# Substitutions in an antibody Fv against a Vibrio acyl-CoA synthetase

The target was an acyl-CoA synthetase from Vibrio, possibly a single domain of it.

Target sequence: MKKVTVLATALLLSSTAFASTQLNNSATSITTEGFATQEQAMNAGYTLMDEINQMTSSELAKKLPITAYTVSYNSVEVKDIEMHIEAFSKKRGEVQYRAVVDVDYQYESRDS

The site spanned helices, loops and a short stretch of strand. The binder was an antibody Fv, numbered here sequentially along each chain.

Starting design: VH: QVQLVQSGAEVKKPGSSVKVSCKASGGTLSNYHVSWVRQAPGQGLEYLGEVFPYDGSTNYNKKFKGRVTITADKSTSTAYMELSSLRSEDTAVYYCARDGDSRTLQADALAYWGQGTMVTVSS VL: DVVMTQSPLSLPVTLGQPASISCRSSQSYSIDWRKIFFNWFQQRPGQSPRRLIYKVSNRDSGVPDRFSGSGSGTDFTLKISRVEAEDVGVYYCMQGLHEPYTFGQGTKLEIK

This is the structural model for those sequences.
């Protein structure tokens, strides 16, 4: 009687192949505080965009939301960044403006 | 809870180098930044830099450009800080600190501190 | 570098009375994203620093509820509702948004 256990063990080792690097695409939105004018909101948005665009990959890895267990801090890259202004109100007759900065980024990770 | 144990006090001559170790017990360093902060006698806190042991990436305070090297050995759960071209102004207590246990790694810096290592630079 | 300016630098307080320590940043922290990088540390005499407050207002594990943090924009505050003898030490604010991380000068709290 041949032992099938060896083939199953070898197959399990090959099917449980070593954890591989994954490329992740992610997005987040960062909002400014509220301002009385759209121009104030836009200027705050530009400042935030400039801050993000000046960050190194390692800085981005610490500042952007990343939920992977193990991340390559050298792999984080902003793929797109744009801003829009939204009007909002928390009380009737009171309108404020804020910038919403949308950041699309990539990073490499290993799970387990 | 992780504990960081640093190497003992050192007395060095100007122009030499010092290498301080920081070993983790009750936890790991692999997926956490290890930062180095110093404090001259009677003075405040000054950040030197950090390493991420998993990939070896570093960030250094540009004030120490070319003089500081921060490394880690994952297999021994130990981080190292080496400061070269020592001056009397480098006399300080040197601390290591690790990130907190947050799964997102975001904004959880300097949660656990070593006991400090006194480095004295004198002729 | 982001400059963190603490006030006062020396704070004598009577046991059981409240204490308040201010920190002004050269960088605005008005939005939630930027606030997650603002911390307070305590250093008791002869001891290593200890993280006390993270993300402006969150107490670290084991920190008594008499400690509270608040603030936005450029101005941040650490409050102790009732000072106890064990609170003697130096308190530092810190920003971790822009490399290098920077600390305030420290505020020495003493019992008078």
């Amino acid at each position: 009687m041949k032992k099938v256990t060896v083939l199953a063990t070898a197959l399990l080792l090959s099917s449980t192949a070593f954890a591989s690097t994954q490329l992740n695409n992610s997005a987040t939105s960062i909002t400014t505080e509220g301002f009385a004018t759209q121009e104030q909101a836009m200027n705050a948005g530009y400042t935030l965009m400039d801050e993000i665009n000046q960050m190194t990959s390692s800085e981005l890895a610490k500042k952007l939301p990343i939920t992977a267990y193990t991340v390559s801090y050298n792999s984080v890259e902003v793929k797109d960044i744009e801003m829009h202004i939204e009007a909002f109100s928390k009380k009737r007759g009171e309108v404020q403006y804020r910038a919403v900065v949308d950041v699309d980024y990539q990073y490499e990770s290993r799970d387990s | 809870q992780v504990q960081l144990v640093q190497s003992g006090a050192e007395v060095k001559k100007p122009g030499s180098s010092v290498k301080v170790s920081c070993k983790a017990s009750g936890g790991t360093l692999s997926n956490y930044h290890v930062s180095w902060v110093r404090q001259a006698p009677g003075q405040g806190l000054e950040y030197l830099g950090e390493v991420f042991p998993y990939d070896g990436s570093t960030n250094y305070n540009k004030k120490f450009k070319g003089r500081v090297t921060i490394t880690a050995d994952k297999s021994t759960s130990t981080a190292y800080m080496e400061l070269s071209s020592l001056r009397s102004e480098d006399t300080a207590v040197y601390y290591c600190a690790r990130d907190g246990d947050s799964r997102t790694l975001q904004a959880d810096a300097l949660a656990y501190w070593g006991q400090g290592t006194m480095v004295t630079v004198s002729s | 570098d982001v400059v963190m300016t603490q006030s006062p630098l020396s704070l004598p307080v009577t046991l059981g009375q409240p204490a308040s320590i201010s920190c002004r940043s050269s960088q605005s922290y008005s939005i939630d994203w930027r606030k997650i990088f603002f911390n307070w540390f305590q250093q008791r005499p002869g001891q290593s620093p200890r993280r006390l407050i993270y993300k402006v207002s969150n107490r670290d594990s084991g920190v008594p509820d008499r400690f509270s943090g608040s603030g936005s924009g450029t101005d941040f505050t650490l409050k102790i509702s009732r000072v106890e003898a064990e609170d003697v030490g130096v308190y530092y604010c810190m920003q971790g948004l822009h490399e290098p991380y920077t600390f305030g000068q420290g505020t020495k709290l003493e019992i008078k």

All structures were computed, and each outcome came from comparing predicted interfaces, with nothing measured.

In the starting model, VL CDR-L1 lay against a nonpolar patch formed by target I30, L48 and M55, flanked by acidic E33 and E51. At the centre, target K62 formed a salt bridge with VH E50, while target K63 met both chains. VH also covered target T70 and Y73. Each mutant was built on the best design so far, the baseline, and compared with it.

## VH N59Q

The VH N59Q mutant came out about level with the baseline in the prediction. This CDR-H2 asparagine had hydrogen-bonded to target S58. Glutamine, which carries the same amide one carbon farther out, lost the bond and only grazed target T56, suggesting that the bond mattered little in this design.

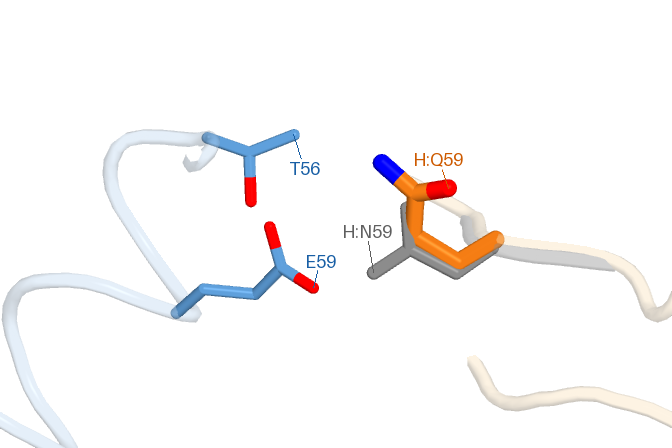
VH N59Q near target T56 and E59, with the old binder laid onto the new pose, the old side chain gray, the new one orange and target residues blue. Dashes in these pictures mark polar contacts in a single prediction; only those that persist from model to model count as bonds in the text.

## VH S30R

VH S30R made no appreciable difference to the prediction. Neither serine nor arginine held a lasting contact from this CDR-H1 position. Across the interface, VL I31 lost its packing with target T32 and L48, and VL W33 traded its bond to the target K63 backbone for contact with target I52. The baseline stayed as it was.

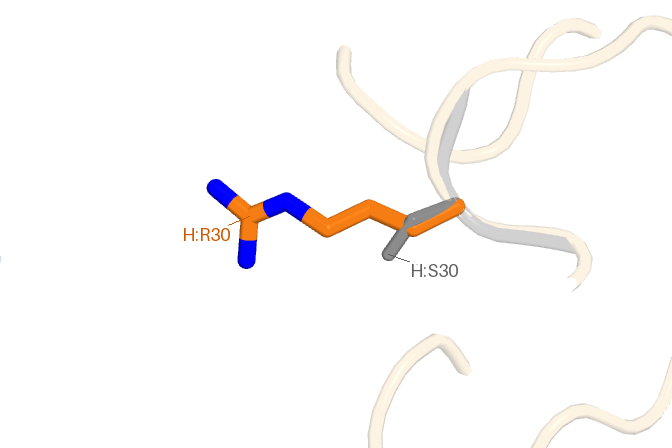
VH S30R, with no target residue close enough to draw.

## VL S30H/I31L

Together, VL S30H/I31L were expected neither to help nor to hurt. Histidine still rested against target E33 but lacked the serine's hydrogen bond. Leucine kept the isoleucine's contacts with target T32 and L48 and gave up T31. Exchanging similar aliphatic side chains apparently preserved enough of the fit, though the pair was not kept.

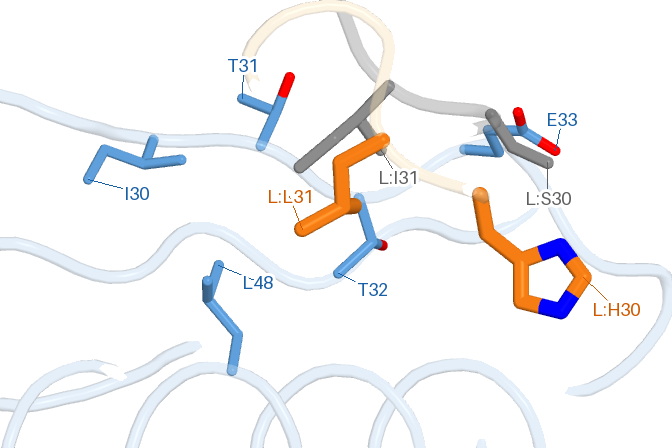
VL S30H/I31L beside target T31, T32, E33 and L48.

## VL S30T/Y101R

The VL S30T/Y101R mutant came out behind in the prediction. In the baseline, VL S30 had hydrogen-bonded to target E33, and VL Y101 to target K62. The mutant could not be placed reliably, so its contacts were unknown. An arginine beside that lysine might have been repelled, but neither substitution was tested alone.

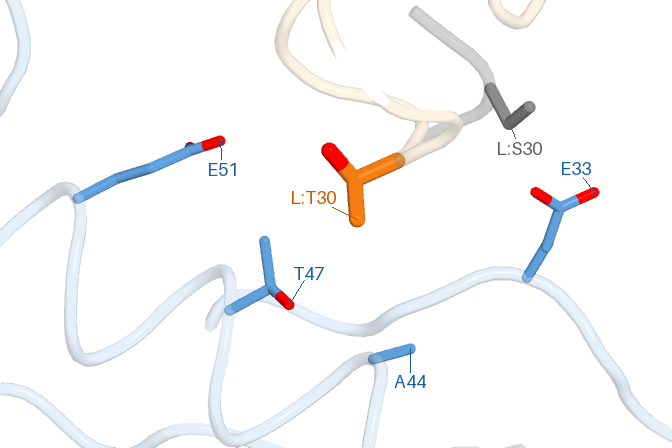
VL S30T laid onto the earlier design's pose, near target E33, A44, T47 and E51.

## VL L97I

With VL L97I, the prediction hardly moved. Leucine in CDR-L3 had packed against target K63, which isoleucine only brushed. The salt bridge from VL R34 to target E51 and the bond from VL W33 to the target K63 backbone also disappeared, while VL F37 gained contact with target K62. The contacts did not explain why these losses cost so little, and leucine stayed.

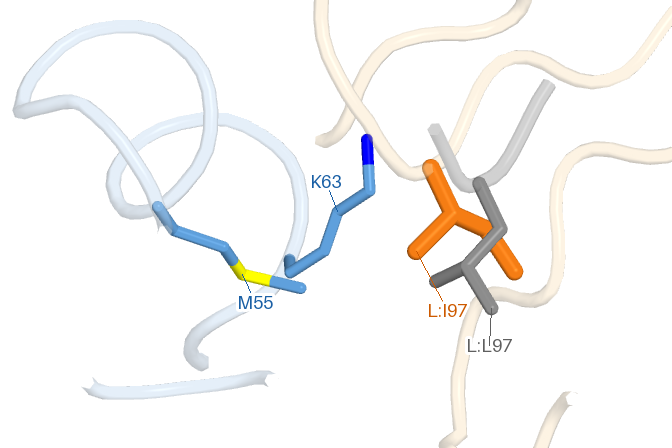
VL L97I beside target M55 and K63.

## VL Q27R/W33Q

VL Q27R/W33Q was expected to hurt. VL Q27 had hydrogen-bonded to target E51, while VL W33 had covered target I30, L48, M55 and K63. No dependable pose emerged for the mutant. Replacing a broad aromatic ring with a smaller polar group plausibly left the nonpolar patch poorly covered, although the arginine may have shared the blame.

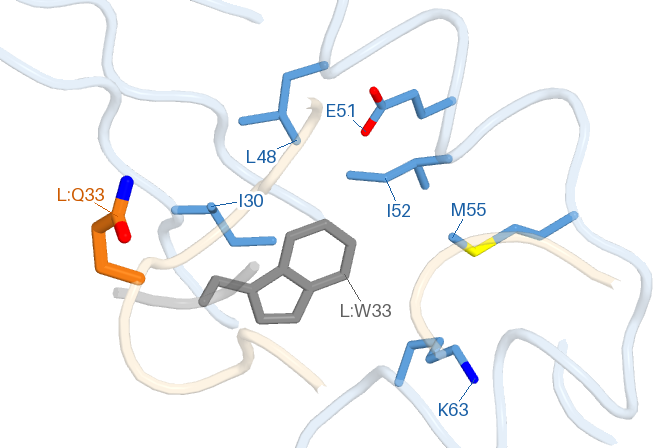
VL W33Q laid onto the earlier design's pose, among target I30, L48, I52, M55 and K63.

## VH R103I and VL R34W

Combining VH R103I with VL R34W produced a near tie in the prediction. VH position 103 only skimmed the target before and after. At VL position 34, tryptophan replaced the salt bridge to target E51 with a hydrogen bond and spread over target L48, I52, M55 and K63.

Its neighbours gave ground: VL W33 lost target L48, VL H98 lost target E51, and the VL G96 backbone lost its bond to target K63. The new ring seemed to redistribute contacts more than add to them, and the baseline was unchanged.

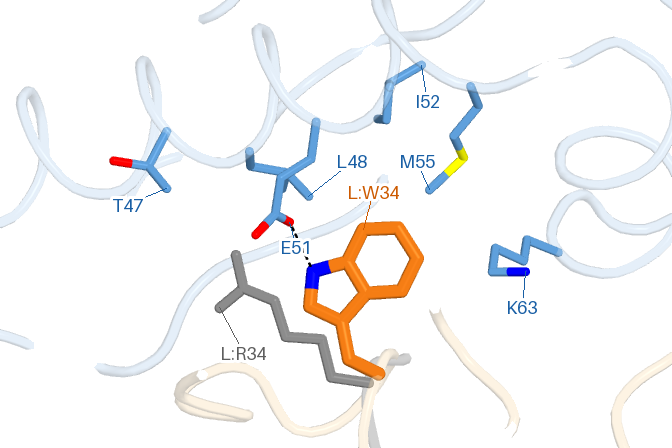
VL R34W among target L48, E51, I52, M55 and K63.

## VH Y54S

VH Y54S was expected to be roughly neutral. The tyrosine had lain against target T70 and R110, whereas the much smaller serine scarcely reached T70. VH N31 gained packing with that same threonine, which may have offset the missing ring. Tyrosine was retained.

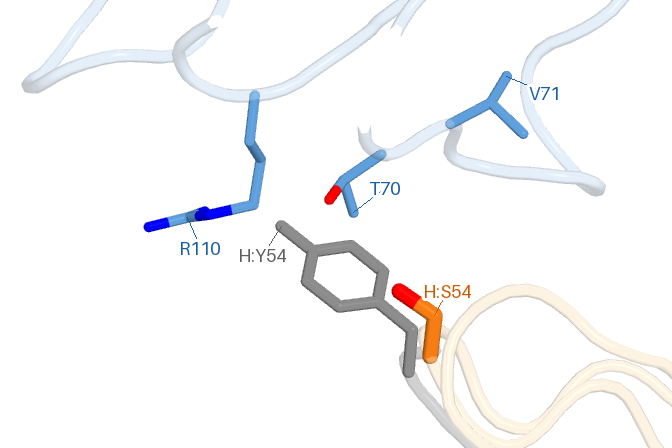
VH Y54S near target T70, V71 and R110.

## VH F52I/D55Q

The prediction put VH F52I/D55Q about even with the baseline. Isoleucine packed against target Y73 as phenylalanine had. Glutamine kept the aspartate's bond to the target Y73 backbone, added one to the backbone of target V71, and leaned on Y73 as well. These additions brought no net advantage, so the pair was set aside.

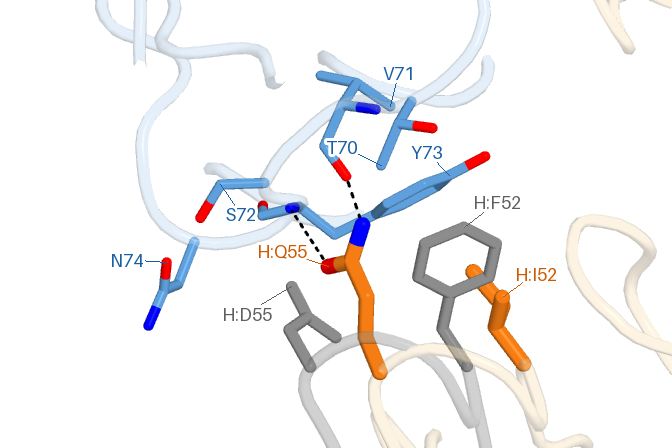
VH F52I/D55Q along target T70 to N74.

## VL F37Q/E99D

VL F37Q/E99D fell behind the baseline in the prediction. VL F37 had packed against target K63 and VL E99 against target E59, but the mutant's placement was too uncertain to read. Glutamine may have been a poorer partner for the lysine's hydrocarbon stem, while aspartate preserved a negative charge near an acidic residue. Their effects could not be separated.

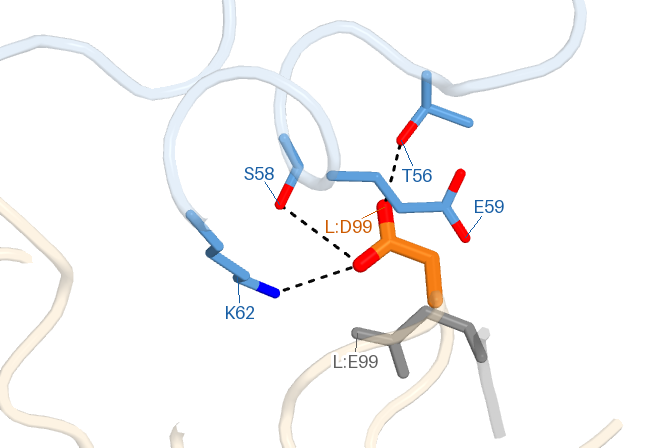
VL E99D near target T56, S58, E59 and K62.

## VL E99L

The VL E99L mutant came out far ahead in the prediction and became the new baseline. Leucine lay against target E59 just as glutamate had, so the likely benefit was keeping that packing while removing repulsion between like charges.

The surrounding interface shifted too. The VH T58 backbone gained a hydrogen bond to target S58, VH N59 packed against that serine, and VH D99 formed a salt bridge with target K62. Meanwhile, VL Y101 lost its bond to target K62 and VL W33 its packing with target K63. A substitution in VL had thus altered how VH met the target.

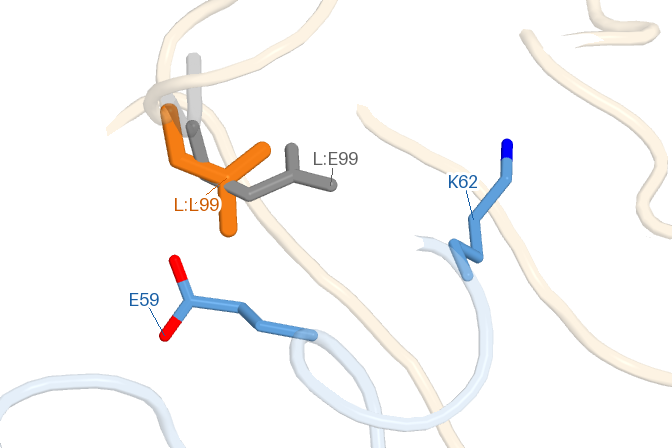
VL E99L beside target E59 and K62.

## VH D55Y

On the baseline carrying VL E99L, VH D55Y was expected to hurt badly. Aspartate had hydrogen-bonded to the backbone of target Y73 and N74. Tyrosine instead lay across target T70, V71 and S72, and the recently gained VH contacts with target S58 and K62 vanished. Packing by a bulky ring appeared to be a poor replacement for those backbone bonds.

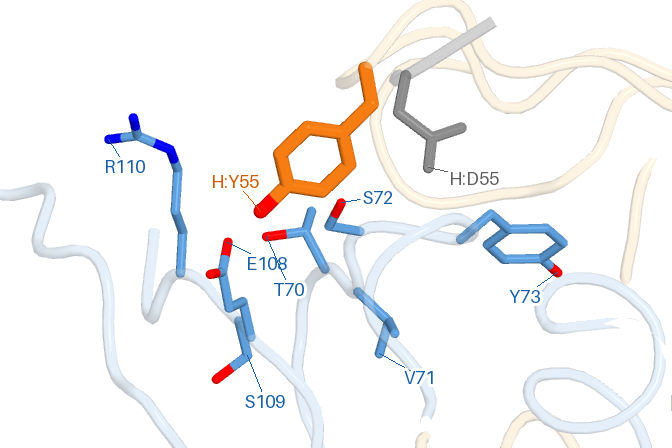
VH D55Y near target T70, V71, S72, Y73 and R110.

## VL L97I on the VL E99L baseline

This time, VL L97I came out far behind in the prediction. Leucine's packing against target K63 gave way to a hydrogen bond from the isoleucine backbone. VL W33 and Y101 regained earlier contacts, but VH lost its newer ones with target S58 and K62. Isoleucine branches closer to the backbone and may have disturbed the arrangement that came with VL E99L, which would explain why it had been harmless before.

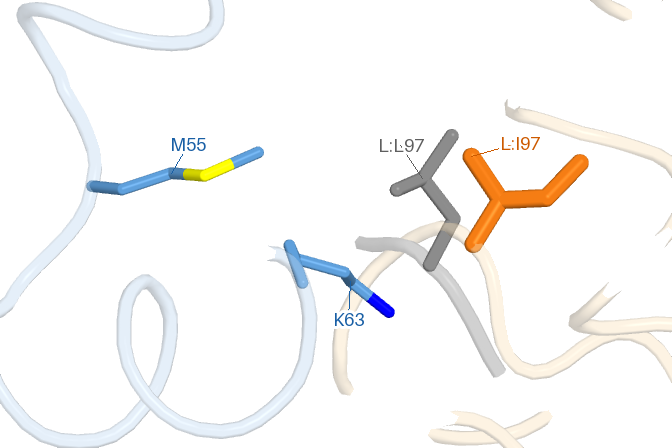
VL L97I with target M55 and K63.

## VL S28R/S30R

The prediction placed VL S28R/S30R far behind the baseline. VL S28 had only brushed target E33, while VL S30 had packed against it. Arginines near a glutamate could in principle form salt bridges, yet the mutant yielded no trustworthy pose. The long side chains may not have fitted, whatever their charge.

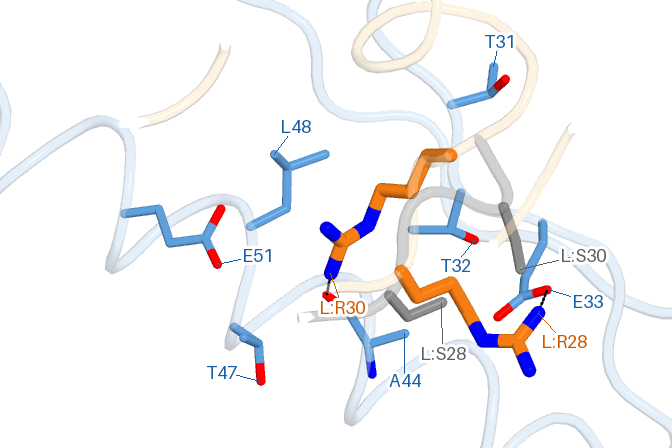
VL S28R/S30R near target T31, T32, E33, L48 and E51.

## VH L105V

VH L105V was expected to hurt considerably. This CDR-H3 leucine had reached target Y73, but the shorter valine made only glancing contact with target A61, K62, L64 and I66. Once again, the newer VH contacts with target S58 and K62 were lost. That recurring pattern suggested an arrangement that depended on support from several loops.

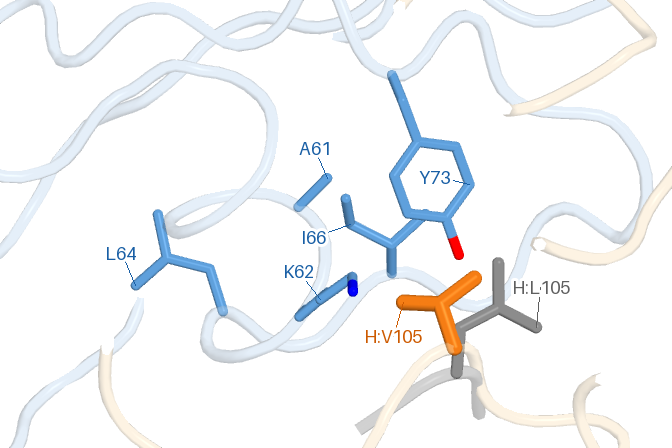
VH L105V among target A61, K62, L64, I66 and Y73.

## VL S30R

Alone, VL S30R came out far behind in the prediction. Serine had sat against target E33, whereas the arginine mutant could not be positioned with confidence. This substitution was therefore damaging even without VL S28R. Since histidine had been tolerated in an earlier pair, arginine's length or charge was a likelier cause than the mere loss of serine.

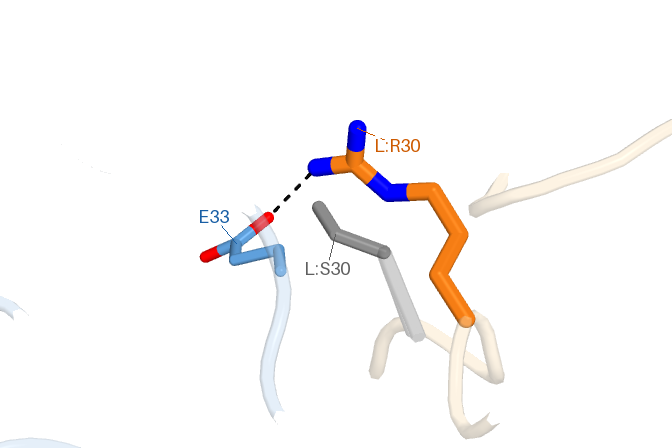
VL S30R beside target E33.

## VH H33A/T104F

VH H33A/T104F was expected to help greatly, and both substitutions were kept. Histidine had packed against target K62 and Y73, while alanine only grazed K62. In CDR-H3, threonine had skimmed target I66 and T67, and phenylalanine now packed against T67. VH Y54 also gained contact with target S72.

Alanine may have eased crowding around the salt bridges to target K62, and phenylalanine may have filled space beside the target loop. Neither could be credited individually.

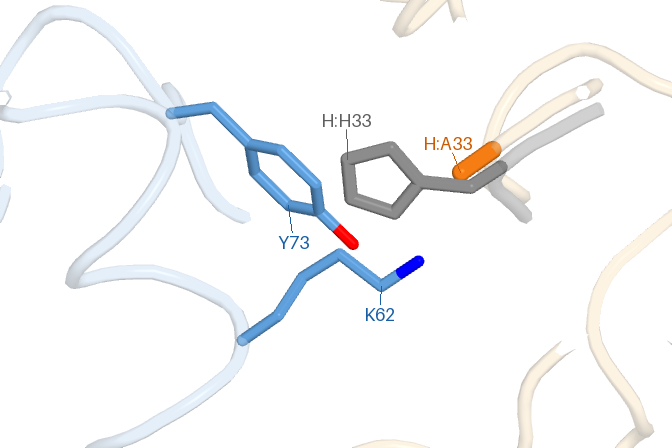
VH H33A beside target K62 and Y73.

## VH H33A/T104F with VL E99L

The best design combined VH H33A/T104F with VL E99L. It came out far ahead of the start in the prediction, with a confidently modelled interface.

Final design: VH: QVQLVQSGAEVKKPGSSVKVSCKASGGTLSNYAVSWVRQAPGQGLEYLGEVFPYDGSTNYNKKFKGRVTITADKSTSTAYMELSSLRSEDTAVYYCARDGDSRFLQADALAYWGQGTMVTVSS VL: DVVMTQSPLSLPVTLGQPASISCRSSQSYSIDWRKIFFNWFQQRPGQSPRRLIYKVSNRDSGVPDRFSGSGSGTDFTLKISRVEAEDVGVYYCMQGLHLPYTFGQGTKLEIK

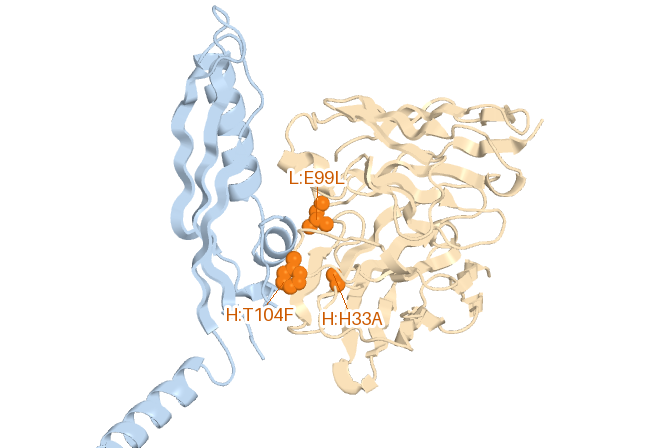
The final complex, with the target pale blue, the binder pale orange, and VH H33A/T104F and VL E99L as orange spheres.

## What the predictions favored

The target's central lysines drew different partners. Target K62 was held by acidic VH E50 and D99, while target K63 was surrounded by VL F37, VL L97 and VH Q106 and bonded to VL G96 and Y101. Nearby, the predictions favored leucine over glutamate at VL position 99, facing target E59, in an arrangement that brought VH T58 and N59 against target S58. They also favored a small residue at VH position 33 paired with an aromatic one at VH position 104.

On one flank, nonpolar VL I31 and W33 covered the patch around target L48, while VL Q27 and R34 gave target E51 polar partners. On the other, the predictions favored a side chain at VH position 55 that bonded to the target backbone, as aspartate and glutamine did, and leucine over valine at VH position 105. VH positions 30, 52, 54 and 59 tolerated the substitutions tried, at least in the starting design.

Once VL E99L was present, the predictions disfavored VL S30R, VL L97I, VH D55Y and VH L105V. Polar replacements for the aromatic VL W33, F37 and Y101 also looked risky, though each was tested only in a pair. As VL L97I showed, a substitution tolerated on one baseline needed checking again on the next.